# Designing a nanobody against an Aenigmarchaeota phage protein

The target was a phage protein from unclassified Aenigmarchaeota: MKELIGRLEDEPIKKVKFTRGTVSLEYDGKKLKNRIVIEEHETFVGRWDIDINAVYVDNDLDELDMQAVAVHETIEKYVSQKYDLDPYKEAHYIATVKEREFLKRHRKDWKSHQIKVGKVWRKEAKRTY

The starting nanobody, numbered sequentially along its chain, was: QVQLQESGGGLVQAGGSLRLSCAASGRTSSIVQVGWFRQAPGKEREFVAAILLSSGRTKYVDSVKGRFTISRDNSKNTVYLEMNSLKPEDTAVYYCGASNSVGRGGPFFVPYNYWGQGTQVTVSS

Co-folded model of the target and the binder:
């Protein structure tokens, strides 16, 4: 477990592209591709479904922030499913590292991104079931 | 393609206990988490507790912490809600919900796609 997490943390994302509503990238020797679905408010900034080749991103984010979330969800989904990692613990951690890596390459401040993501989440936390 | 069946509701005196069950059938491998919700007459449905099926990690609404326990038996595709020290305020229809989604920012606030029919819990004083 610790050895696997360390390897996945160190594994770089490569060839990240956003084309015609699709995110694609290379990670862990695999080509990963998901349709990006932009949604009205949910109780979260991003999500993925276990049976669907798509990631869902909140419509209240600027384009670069949305792209960072799409990268996060793509990595999280992949490592959760391939390595049976907890999507709210180890997989989430790895996805967050890769999201930060993406933002750094685009010279986007990490804290600024986290604040925007947090504002979207707080708005959505009041939704009624 | 997931069906949920609640059971275990009933009438109990204050201070008593009940165990609710939520049995899942169909494409159960697509379920990430199960939650219990309750709805009293004239009120909105409220979150009670949820469990992540992979890790067993749980979340509870504050009003039930220390009294209610959510658990799972993956071999039976069943999630339980053990309710102890029941109060009249716990009277409601209890629903189980299942989600196939993982949501960043609020893991227990994701959309729930599948719902059971509900089971009545009545706590008399």
């Amino acid at each position: 477990m610790k050895e696997l997490i360390g390897r996945l943390e160190d594994e770089p994302i490569k060839k990240v592209k956003f084309t015609r509503g699709t995110v694609s990238l290379e990670y862990d020797g695999k080509k990963l591709k998901n349709r990006i679905v932009i949604e009205e408010h949910e109780t979260f900034v991003g999500r993925w479904d276990i049976d669907i080749n798509a990631v869902y991103v909140d419509n209240d984010l600027d384009e670069l922030d949305m792209q960072a979330v799409a990268v996060h969800e793509t990595i999280e989904k992949y490592v959760s499913q391939k390595y049976d990692l907890d999507p709210y613990k180890e997989a989430h951690y790895i996805a967050t590292v890769k999201e930060r890596e993406f933002l750094k390459r685009h010279r986007k401040d990490w804290k600024s991104h986290q604040i925007k993501v947090g504002k979207v989440w707080r708005k959505e936390a009041k939704r009624t079931y | 393609q997931v069906q949920l069946q609640e059971s275990g509701g009933g009438l109990v005196q204050a201070g008593g206990s009940l165990r609710l069950s939520c049995a899942a059938s169909g494409r159960t491998s697509s379920i990430v988490q199960v939650g219990w919700f309750r709805q009293a007459p004239g009120k909105e449905r409220e979150f009670v507790a949820a469990i992540l099926l992979s890790s067993g990690r749980t979340k509870y609404v504050d009003s039930v912490k220390g009294r209610f326990t959510i658990s799972r038996d993956n071999s039976k595709n069943t999630v339980y809600l053990e309710m102890n020290s029941l109060k009249p305020e716990d009277t409601a229809v209890y629903y189980c919900g299942a989600s196939n989604s993982v949501g960043r920012g609020g893991p227990f606030f994701v959309p729930y796609n599948y719902w059971g029919q509900g089971t009545q819990v009545t706590v008399s004083s």

All structures and binding outcomes here were computed, not measured.

## CDR3 and its neighbours on the target

The first design was V102I+V110L. Binder Val102 made a backbone hydrogen bond with target Trp48 and packed against Trp48, Pro87 and Tyr88, while binder Val110 rested on target Phe44. Predicted affinity fell relative to the parent, the best design so far. The model could not place this variant reliably. Extra bulk may have crowded either site, but the two replacements could not be separated.

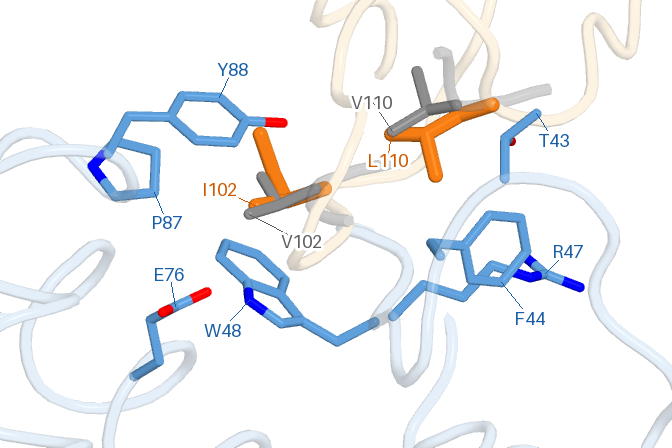
V102I+V110L near target Phe44, Trp48, Pro87 and Tyr88, with old side chains gray, new ones orange and target residues blue. The close-ups each come from a single predicted structure, whose polar contacts are dashed; only those that persist from model to model count as bonds in the text.

S101N changed a serine that hydrogen-bonded to target Arg47 and Asp49. The prediction was far better than the parent's, and this design became the new parent. Asn101 kept both bonds and also packed against Asp49. Binder Ser30 and Asn113 gained hydrogen bonds to target Asp51 and Asp49, respectively. An amide can both donate and accept hydrogen bonds and reaches farther than serine's hydroxyl, which probably suited this oppositely charged pair.

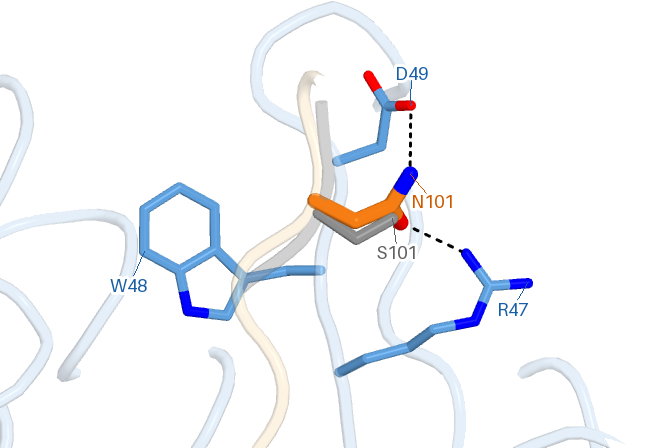
S101N beside target Arg47, Trp48 and Asp49.

In F109V+N113Y, the outgoing Phe109 made a backbone hydrogen bond to target Tyr129, and Asn113 bonded to target Asp49. This sequence was predicted to bind much more loosely. No dependable complex emerged. Losing the Asp49 bond was one possible cause, though either replacement could have been responsible.

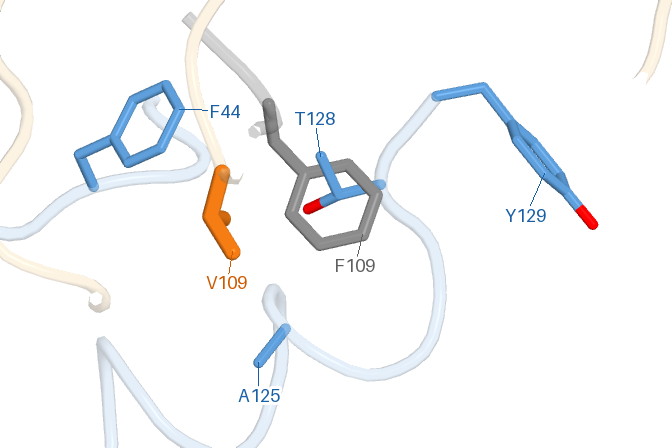
F109V near target Phe44, Ala125, Thr128 and Tyr129.

N100Y replaced an asparagine that paired with the backbone of target Ile50 and hydrogen-bonded to Asp51. Computed binding worsened. Tyr100 kept the backbone pairing and packed on both residues, but target Asp51 lost its bonds to binder positions 100 and 30, and target Tyr129 lost contacts with binder Phe37 and Phe109. In this parent, the new packing apparently did not cover those losses.

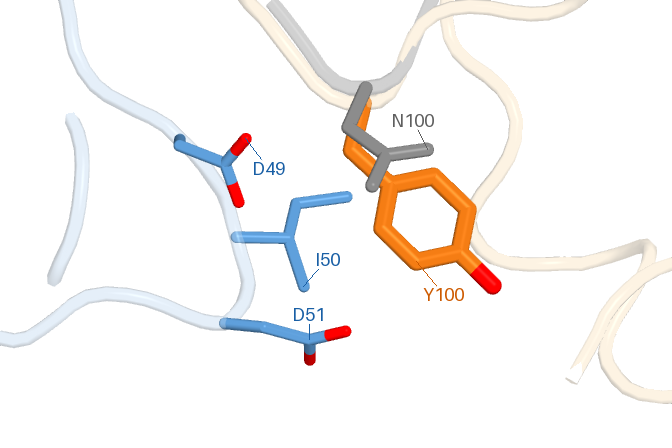
N100Y beside target Asp49, Ile50 and Asp51.

N101P removed the amide bridging target Arg47 and Asp49. The resulting binder was expected to engage the target far less tightly than the parent, and its placement was uncertain. Proline has no polar side chain and restricts the backbone, so it probably could not maintain the bridge.

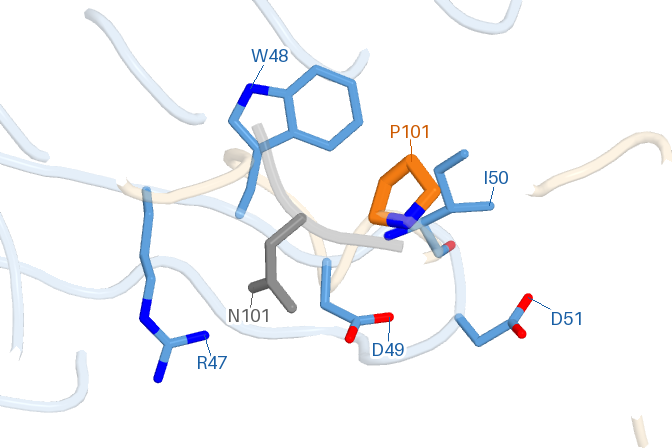
N101P laid onto the parent's pose, near target Arg47, Asp49 and Ile50.

N101H+V102S+Y112K altered that same bridge, the valine against target Trp48, Pro87 and Tyr88, and a tyrosine packed on target Tyr129. The prediction put it far behind the parent. With three contact residues changed and no trustworthy pose, the loss could not be assigned to any one of them.

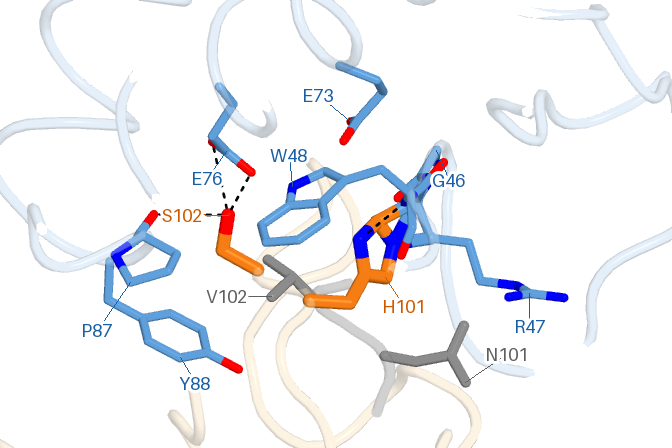
N101H+V102S near target Arg47, Trp48, Pro87 and Tyr88.

## The loop beside target Tyr129

F109L changed the phenylalanine whose hydrogen bond to target Tyr129 involved the backbone. Predicted affinity dropped. Leu109 packed on Tyr129 instead of bonding to it, and binder Pro111 gained a contact with target Phe44. The loop may have settled less favorably in this parent, although the contacts gave no clear explanation.

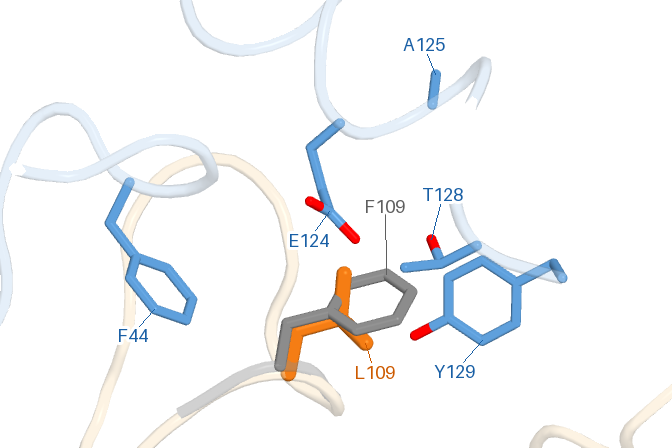
F109L near target Phe44, Ala125, Thr128 and Tyr129.

F108Y added a hydroxyl to a ring that only grazed target Tyr129. The modelled result was worse than the parent's. Tyr108 made no lasting target contact, and binder Val110 and Tyr112 both lost their hold on Tyr129. The effect was probably indirect, since a residue with little contact of its own can still position its neighbours.

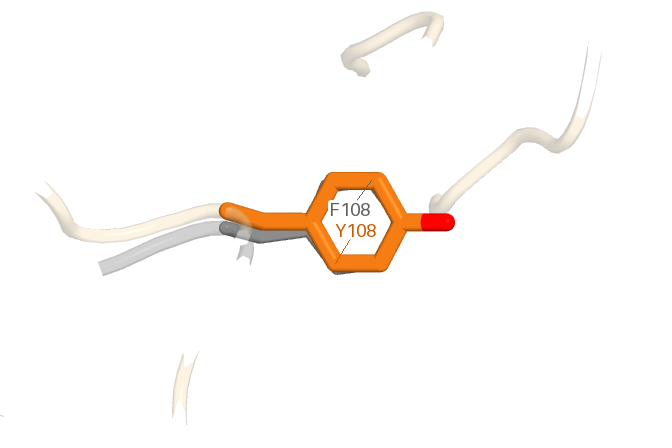
F108Y, with no target residue close enough to be drawn.

## The middle of CDR3

G103A+R104Y+G106D changed three nearby positions. Gly103 made a backbone hydrogen bond to target Tyr88, and Gly106 just brushed target Phe44. Arg104 paired with the backbone of target Gly46, lay against Val45, His72, His92 and Trp121, and formed a salt bridge with Glu99. The new sequence was predicted to bind more tightly and became the parent.

Ala103 kept its bond and added packing on target Phe44. Tyr104 retained arginine's partners, exchanged the salt bridge for a hydrogen bond to Glu99, reached Val69 and added a backbone bond with Val45. Asp106 packed on target Thr43 and paired with its backbone, while binder Phe109 and Val110 lost their bonds to target Tyr129. The tyrosine plausibly filled the space between strand and helices while still satisfying Glu99, and replacing two glycines may have stiffened the loop. No replacement was tried alone, so the credit belonged to the set.

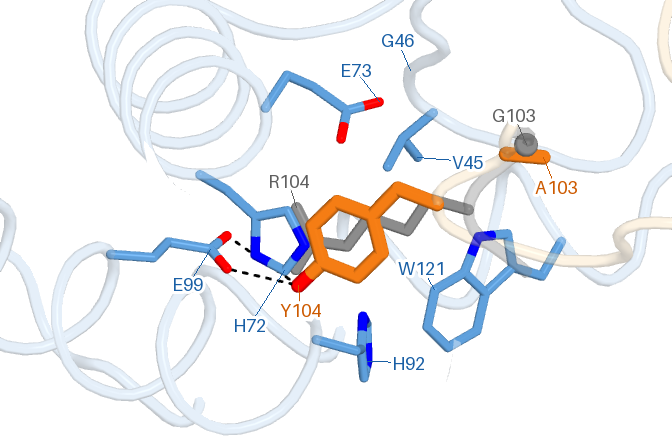
G103A+R104Y among target Val45, Gly46, His72, His92, Glu99 and Trp121.

V102A shortened the side chain against target Trp48, Pro87 and Tyr88. Computed binding held about steady, and the parent was kept. Ala102 preserved the backbone bond and packed on all three residues, suggesting that a methyl group was enough here.

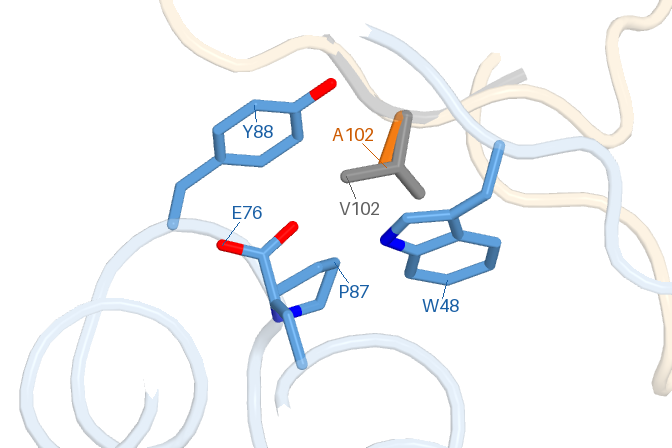
V102A beside target Trp48, Pro87 and Tyr88.

## The flanks of CDR3

N100Y was tried again in the current parent, where Asn100 still bonded to target Ile50 and Asp51. This binder was expected to engage the target about as tightly as the parent and was not carried forward. Tyr100 again packed on both residues, and binder Ser30 again lost its Asp51 bond. This time no Tyr129 contacts were lost, which may explain the difference: the effect of a replacement can depend on its parent.

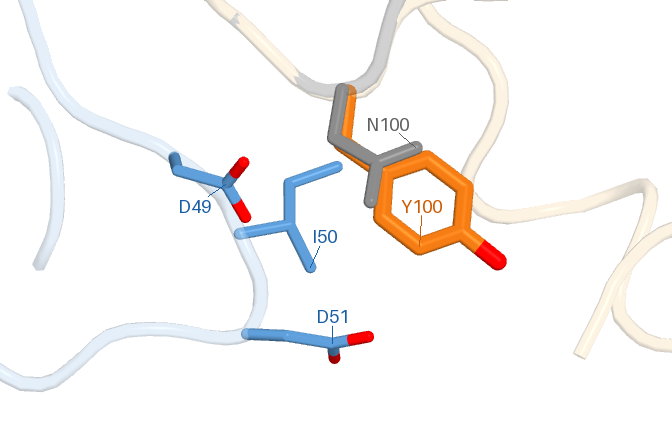
N100Y in the current parent, beside target Asp49, Ile50 and Asp51.

V110D replaced a valine that now made a backbone hydrogen bond to target Arg127. It came out far behind the parent in the prediction, with no convincing bound arrangement. A nearby arginine evidently did not guarantee a useful salt bridge. A charge close to target Phe44 may have been costly, or the loop may have needed valine's shape.

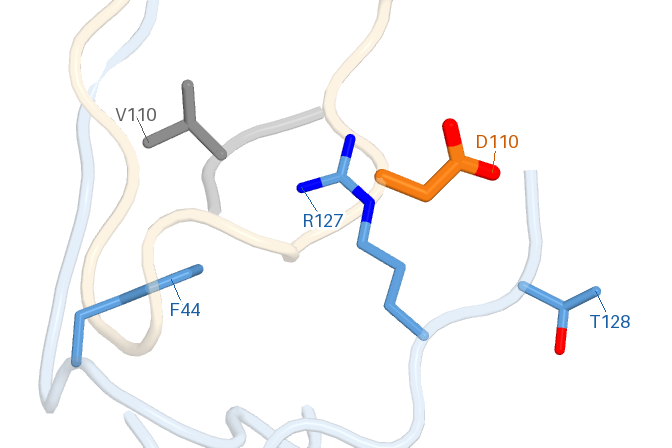
V110D laid onto the parent's pose, near target Phe44, Arg127 and Thr128.

F109T removed a ring that now packed on target Thr43 and Ala125, at a position with a backbone hydrogen bond to Arg127. Predicted affinity was about unchanged, so the parent stayed. Thr109 packed on Thr43 and hydrogen-bonded to it, while binder framework residues Phe37, Glu44 and Arg45 lost contact with target Thr128 and Tyr129. The new bond may have offset the losses, an option that leucine and valine lacked, though those were tried in an earlier parent.

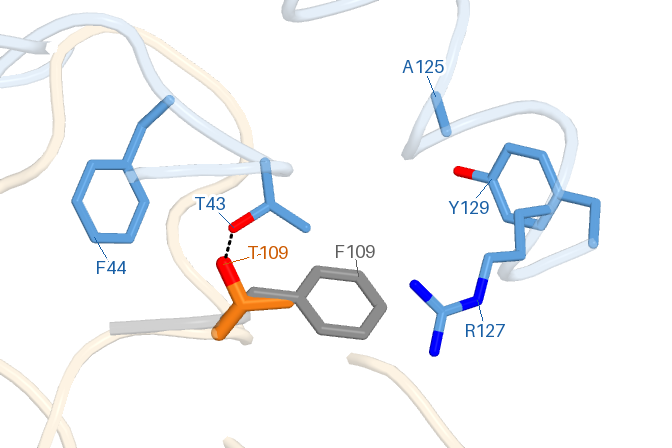
F109T near target Thr43, Phe44, Ala125 and Arg127.

V32I+N100F changed a CDR1 valine packed on target Ile50 and the asparagine bonded to Ile50 and Asp51. The modelled result was better, making this the new parent. Ile32 stayed on Ile50, and Phe100 kept the backbone pairing while packing on Ile50 and Asp51. The hydrogen bonds from binder positions 30 and 100 to Asp51 disappeared, as did two framework contacts. The pair may have covered Ile50 more fully. Since tyrosine at 100 had brought no gain, a ring there could not simply be given the credit.

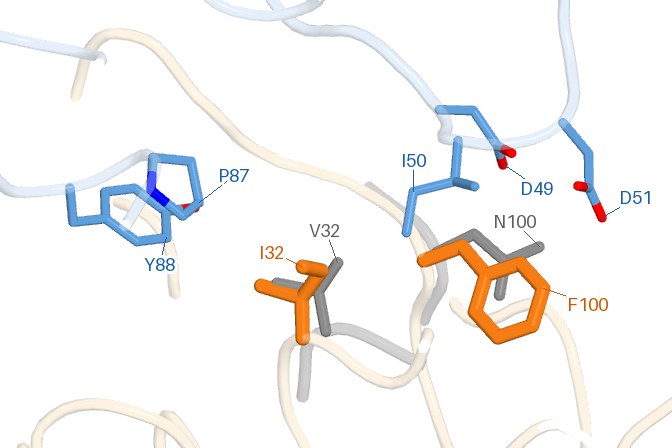
V32I+N100F near target Asp49, Ile50, Asp51 and Tyr88.

N101D put a charge on the residue bridging target Arg47 and Asp49. This sequence was predicted to bind far more weakly. Asp101 formed a salt bridge with Arg47 but sat close to the equally negative Asp49. Repulsion and the loss of a hydrogen-bond donor probably outweighed the attraction, despite the almost unchanged shape.

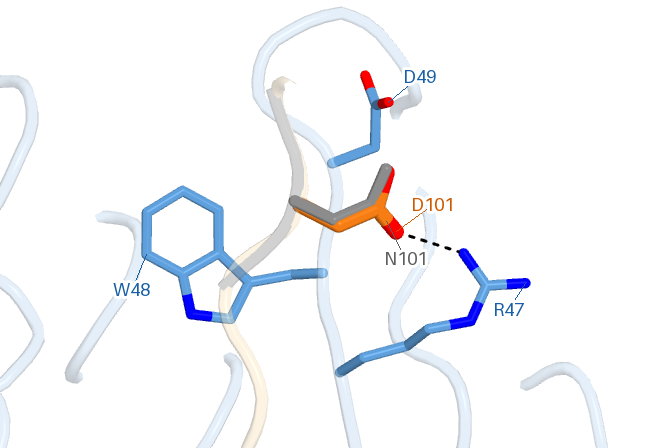
N101D beside target Arg47, Trp48 and Asp49.

## What the target wants

The best design carried V32I+N100F+S101N+G103A+R104Y+G106D. It had a confidently modelled interface and was predicted to bind far better than the starting nanobody.

Its sequence was: QVQLQESGGGLVQAGGSLRLSCAASGRTSSIIQVGWFRQAPGKEREFVAAILLSSGRTKYVDSVKGRFTISRDNSKNTVYLEMNSLKPEDTAVYYCGASFNVAYGDPFFVPYNYWGQGTQVTVSS

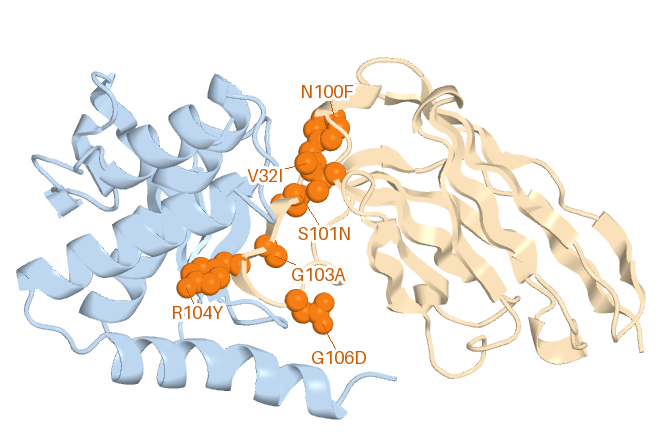
The final complex, with the target pale blue, the binder pale orange and side chains that differ from the start as orange spheres.

The predictions favored a CDR3 whose backbone paired with target Thr43, Val45, Gly46, Trp48 and Ile50 through binder positions 106, 104, 102 and 100. The clearest side-chain preference was at 101, where a neutral amide served both target Arg47 and Asp49. At 102, valine or alanine sufficed against target Trp48, Pro87 and Tyr88.

Two sets were favored as groups. One placed Tyr104 among target Val69, His72, His92 and Glu99, with a small Ala103 on Phe44 and Asp106 on Thr43. The other placed hydrophobic Ile32 and Phe100 over target Ile50. Position 109 accepted phenylalanine or threonine, and contacts with target Tyr129 were absent from the best design.

The predictions argued against proline or aspartate at 101, aspartate at 110 and, in the parent where they were tried, tyrosine at 108 and leucine at 109. Above all, they disfavored a negative charge that met target Arg47 at the price of sitting beside Asp49.